Engineer: The target is the S1 motif domain of Sorangium cellulosum polyribonucleotide nucleotidyltransferase: GATYKGTVKRITDFGAFVEILPNTDGLLHISEMAHTRVERVEDVVKEGDSLDVKVLSVDREGKIRLSRR

The starting binder is a nanobody: AVQLQASGGGFVQPGGSLRLSCAASGFKVDYYTMGWFRQAPGKEREFVSAIRGRRGSTYYADSVKGRFTISRDNSKNTVYLQMNSLRAEDTATYYCAREDPFNWDGRMTEKDVDVWGQGTQVTVSS

Analyst: Every structure and binding outcome here comes from computation, not measurement.

Engineer: Numbering sequentially, binder Tyr31 and Tyr32 lie against target His29. Tyr31 also touches target Ile30 and Ser31 and hydrogen-bonds to His29 and Val38. Would Y31K/Y32T improve the binder?

Analyst: Probably not; it looks worse. No reliable pose emerges. Losing aromatic packing may hurt, but neither edit can be singled out.

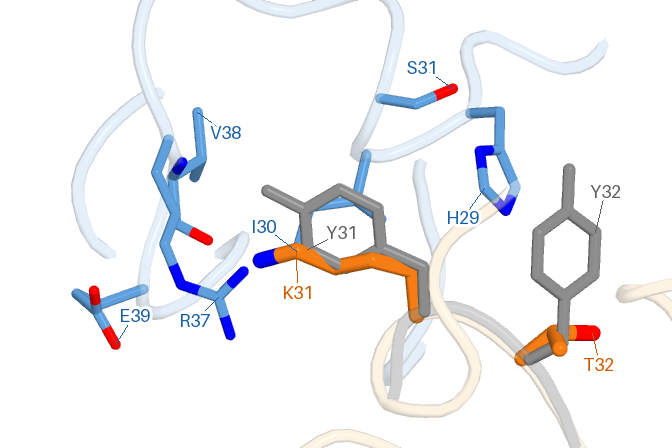
Y31K/Y32T is overlaid on the parent's pose near target His29, Ser31 and Val38, with old side chains gray, new ones orange and target residues blue. These views use one predicted model apiece and draw its polar contacts as dashes; a bond that most other predictions lack is treated as absent in the text.

Engineer: Binder Phe102 rests on target Phe17, Leu27, Lys63, Ile64 and Arg65. Is F102L better, worse or the same as the parent, our best design so far?

Analyst: Worse, by prediction, with no dependable pose. The shorter, branched leucine may fit these strands poorly.

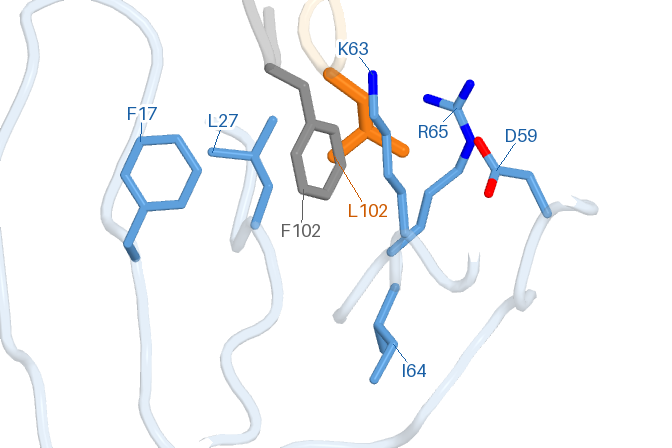
F102L is shown with target Phe17, Leu27, Lys63 and Arg65.

Engineer: Binder Arg55 forms a salt bridge with target Asp13. Is R55Y a help, a hindrance or neither?

Analyst: Neither, as modelled. Tyrosine only grazes target Glu42, so the bridge seems dispensable.

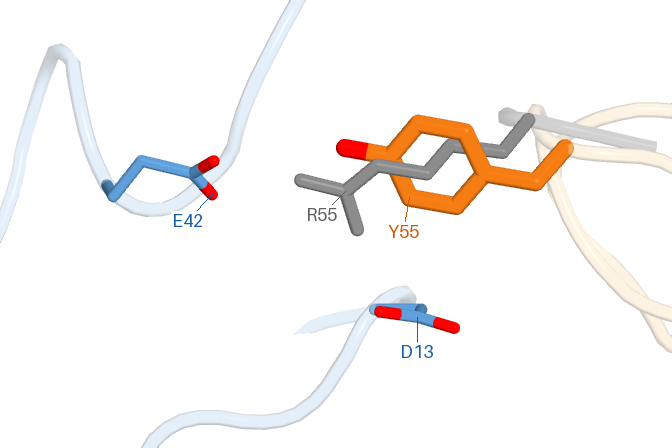
R55Y is shown with target Asp13 and Glu42.

Engineer: Y31F removes the binder hydroxyl that bonds to target Val38's backbone. Classify it as affinity-enhancing, affinity-reducing or neutral.

Analyst: Predicted neutral. Phenylalanine keeps the backbone bond to target His29 and touches His29, Ile30, Ser31 and Arg37. The ring apparently suffices.

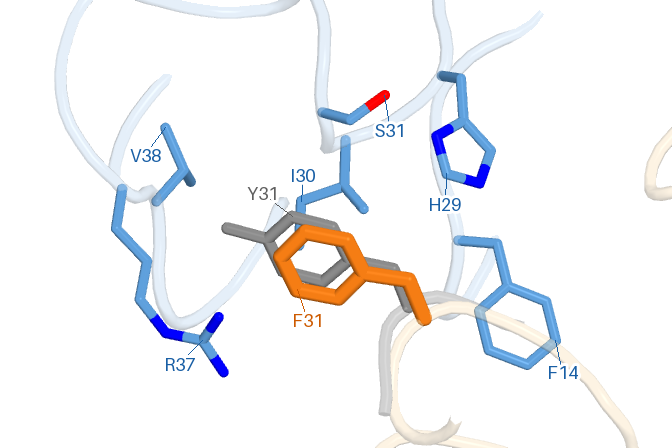
Y31F is shown with target His29, Ile30, Ser31 and Val38.

Engineer: Binder Asp30 forms a salt bridge with target Arg37. Binder Arg54 sits near that arginine and pairs with target Glu39. Would D30W/R54H improve things?

Analyst: Probably not; it looks unchanged. Both bridges go, but tryptophan leans on Arg37 and histidine keeps a hydrogen bond to Glu39's backbone. New packing and less repulsion may offset the losses.

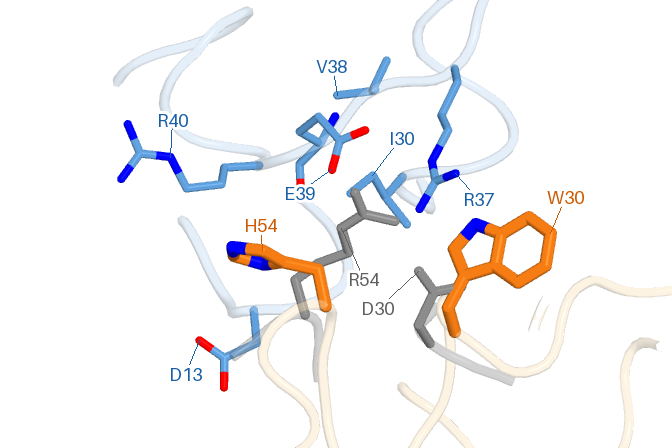
D30W/R54H is shown with target Arg37 and Glu39.

Engineer: Binder Arg55 pairs with target Asp13, and binder Asp100 with target Lys63 and Arg65. Is R55H/D100L better, worse or the same?

Analyst: Worse in the prediction, with an uncertain pose. Since position 55 tolerates tyrosine, I suspect the loss of an acid beside two positive charges, though D100L is not isolated.

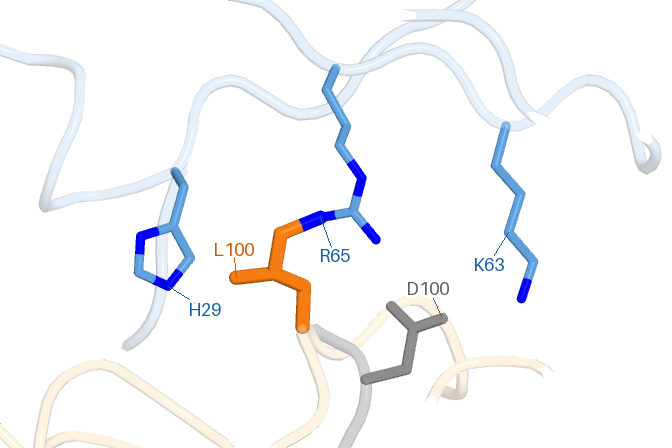
D100L is shown with target His29, Lys63 and Arg65.

Engineer: Binder Tyr32 sits against target His29. What is your verdict on Y32R?

Analyst: A predicted hindrance. The mutant has no trustworthy pose, but a ring plausibly suits that histidine better than a flexible, charged chain.

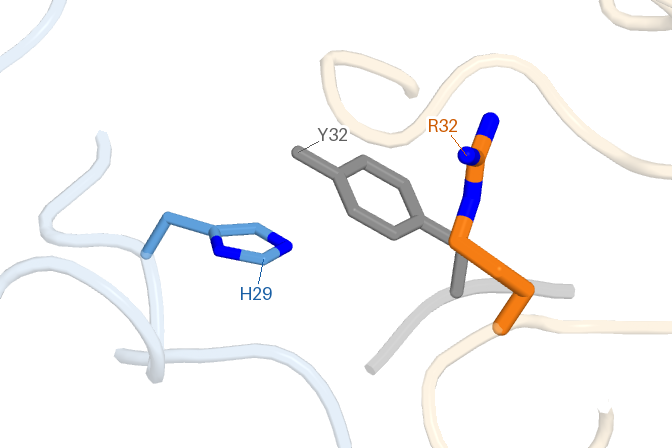
Y32R is shown with target His29.

Engineer: Binder Lys28 has no consistent contact, while Trp104 lies on target Arg10, Thr12 and Phe17. How do you classify K28Y/W104Y?

Analyst: Affinity-enhancing, by prediction, so it becomes the parent. Binder Tyr28 meets target Arg37 and binder Tyr104 meets target Phe14, although binder Asp100 loses its bridge to target Lys63. Either new ring, or both, could explain the gain.

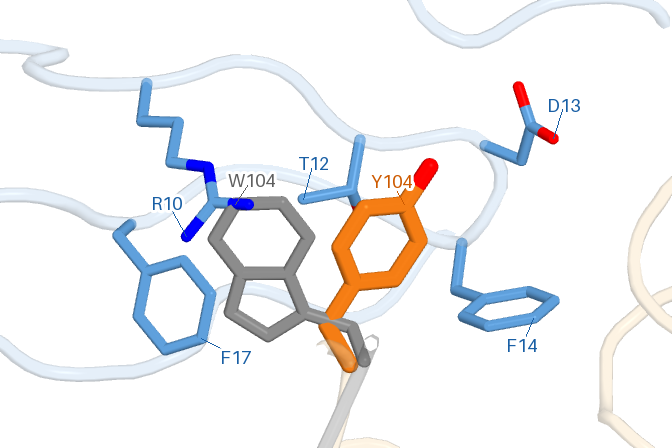
W104Y is shown with target Arg10, Thr12, Phe14 and Phe17.

Engineer: With binder Tyr104 against target Phe14, would Y104F make the binder better?

Analyst: Probably not; it looks unchanged. Phenylalanine holds no persistent contact, suggesting that the Phe14 contact contributes little in this parent.

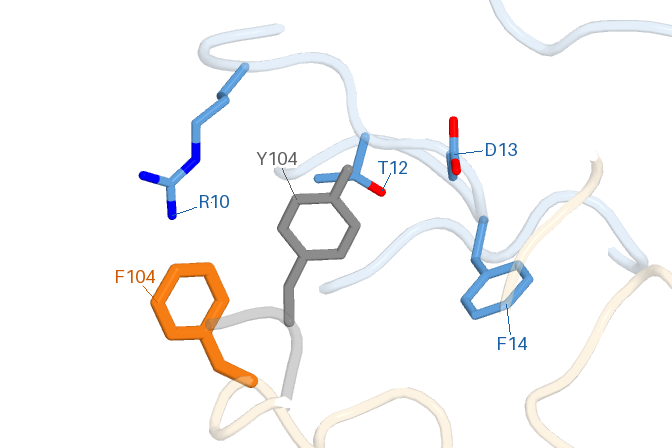
Y104F is shown with target Asp13 and Phe14.

Engineer: Binder Gly53 just brushes target Phe14. Is G53L better, worse or the same?

Analyst: The same, as computed. Leucine reaches target Asp13 and Phe14, but packing elsewhere shifts: binder Arg54 trades target Glu39 for Asp13, for instance, and binder Pro101 leaves target Leu27. Gains and losses may cancel.

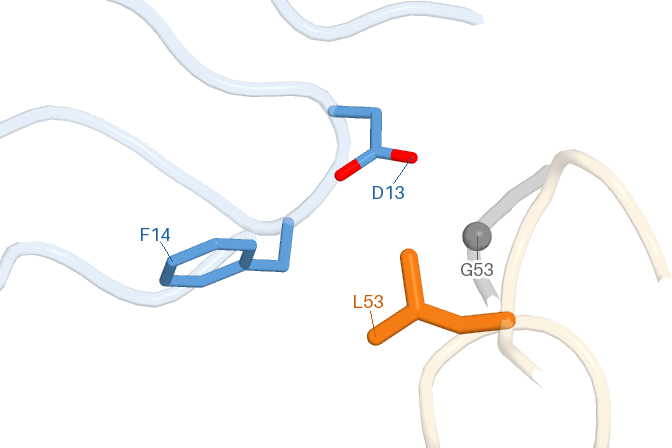
G53L is shown with target Asp13 and Phe14.

Engineer: R55S replaces the binder arginine paired with target Asp13. A help, a hindrance or neither?

Analyst: Neither, the prediction says. Serine hardly reaches Asp13, while binder Arg54 settles against it. Again the bridge looks unnecessary, and the parent stays.

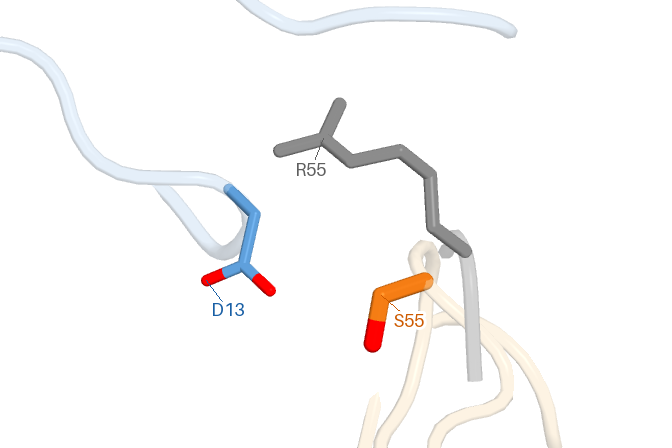
R55S is shown with target Asp13.

Engineer: Binder Phe102 still covers target Phe17, Leu27 and Lys63 through Arg65. Classify F102M.

Analyst: Strongly affinity-enhancing in the prediction, and the new parent. Methionine touches Leu27, Lys63 and Arg65, and its backbone hydrogen-bonds to Lys63. Binder Tyr32 gains a hydrogen bond to target Ser31, and binder Tyr104 adds target Phe17 and Leu27. Some contacts go, including binder Arg55's salt bridge. An unbranched, flexible hydrophobe may let the loop settle where phenylalanine and leucine cannot.

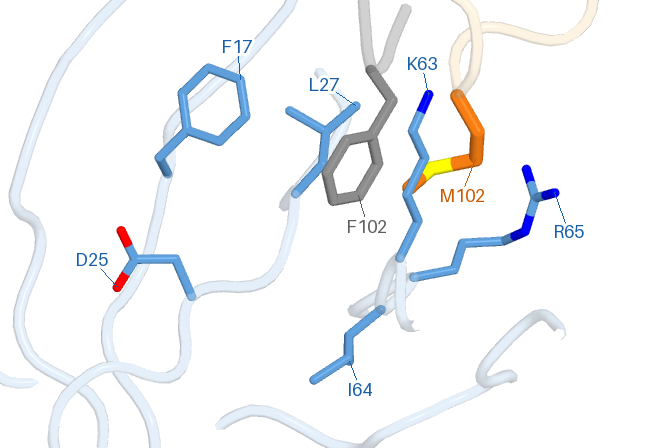
F102M is shown with target Phe17, Leu27, Lys63 and Arg65.

Engineer: M102Q/Y104F changes both binder residues that now share target Leu27. Would it improve the binder?

Analyst: Probably not; it looks far worse. Glutamine keeps similar packing and bonds to target Ile64's backbone, but phenylalanine misses Leu27, and binder Tyr32 loses its bond to target Ser31. A polar amide may suit this patch poorly, or the hydroxyl at 104 may now matter.

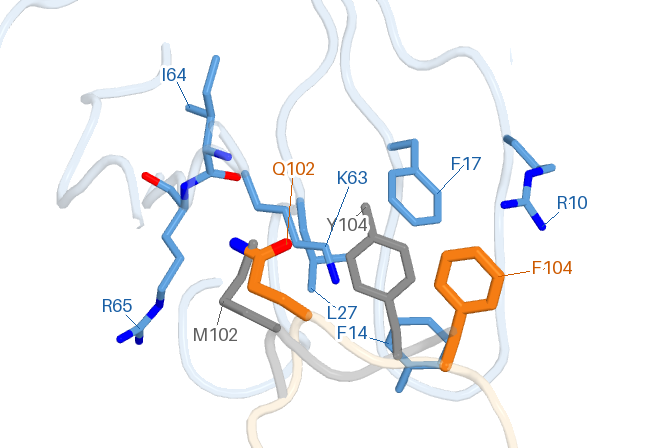
M102Q/Y104F is shown with target Phe14, Phe17, Leu27 and Ile64.

Engineer: Binder Tyr104 contacts target Phe14, Phe17 and Leu27. Is Y104I better, worse or the same?

Analyst: Far worse, as modelled. Isoleucine keeps both phenylalanines but misses Leu27, and binder Met102 loses its backbone bond to target Lys63. Tyrosine's reach probably supports this loop arrangement.

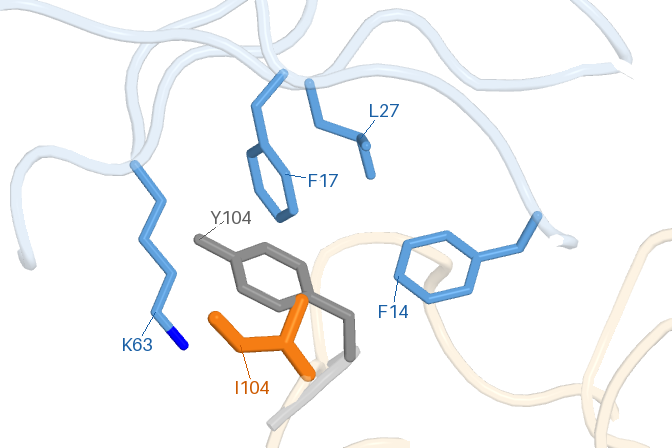
Y104I is shown with target Phe14, Phe17, Leu27 and Lys63.

Engineer: Binder Tyr28 rests on target Arg37. Your verdict on Y28L?

Analyst: A large predicted hindrance. Leucine still touches Arg37, so the contacts alone don't explain it. Perhaps arginine's flat, charged end favors an aromatic face.

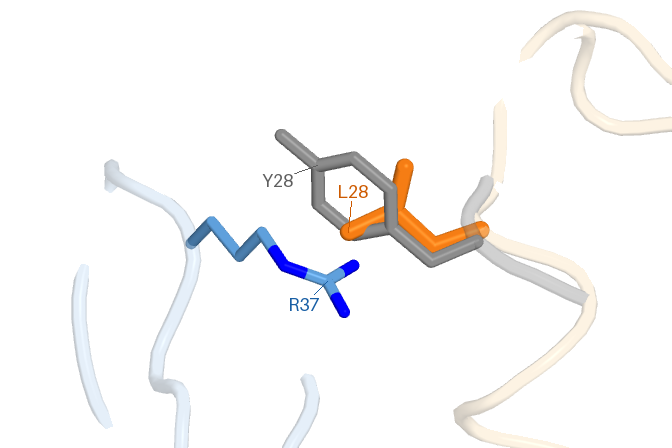
Y28L is shown with target Arg37.

Engineer: Binder Met102 nestles against target Leu27, Lys63 and Arg65. How does M102K classify?

Analyst: Sharply affinity-reducing, by prediction. Lysine gains a salt bridge with target Asp59 but leaves Leu27 and Arg65, and binder Tyr32's bond to target Ser31 goes. The charge seemingly draws it away from more valuable packing.

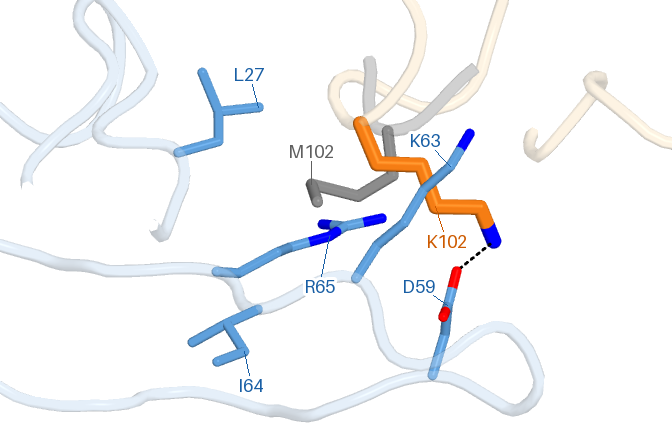
M102K is shown with target Leu27, Asp59, Lys63 and Arg65.

Engineer: In this parent, binder Arg55 only skims target Asp13. Would R55S make the binder better?

Analyst: Probably, yes, and the edit is kept. Serine also just skims Asp13, but binder Arg54 gains packing against target Phe14 and Ile30. With the bridge already gone, a smaller neighbor may free Arg54 at little cost, which could explain why the same edit is neutral in the earlier parent.

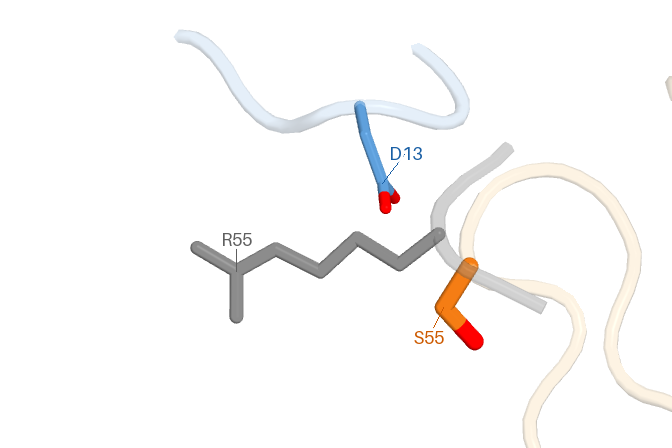
R55S is shown beside target Asp13.

Engineer: Which design is best overall?

Analyst: The K28Y/R55S/F102M/W104Y mutant, predicted to bind far better than the start, with a confidently modelled interface: AVQLQASGGGFVQPGGSLRLSCAASGFYVDYYTMGWFRQAPGKEREFVSAIRGRSGSTYYADSVKGRFTISRDNSKNTVYLQMNSLRAEDTATYYCAREDPMNYDGRMTEKDVDVWGQGTQVTVSS

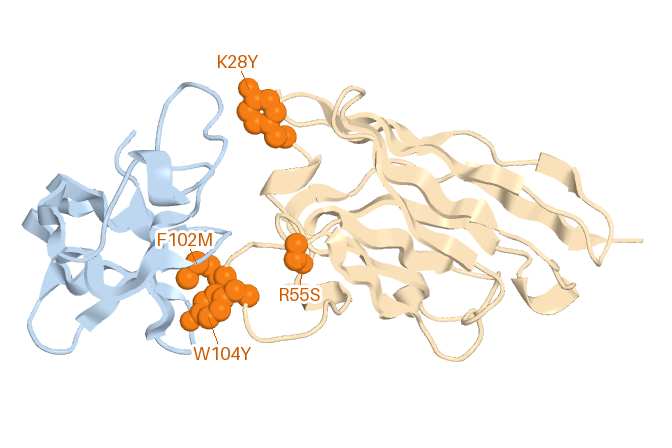
The final complex shows the target in pale blue and the binder in pale orange, with side chains that differ from the start as orange spheres.

Engineer: What does this target want from a binder?

Analyst: The predictions favor aromatic rings in the binder's CDR1: Tyr28 against target Arg37, tyrosine or phenylalanine at 31 against target Ile30 and Ser31, and Tyr32 against target His29. In CDR3, they favor flexible, nonpolar Met102 over target Leu27, Lys63 and Arg65, Tyr104 spanning target Phe14, Phe17 and Leu27, and probably an acid at 100 facing target Arg65. CDR2 is more tolerant, with a small serine at 55 favored once Met102 is present.

They argue against leucine at binder position 28, arginine at 32, leucine, lysine and possibly glutamine at 102, and isoleucine at 104. A new salt bridge is not expected to make up for lost packing at 102.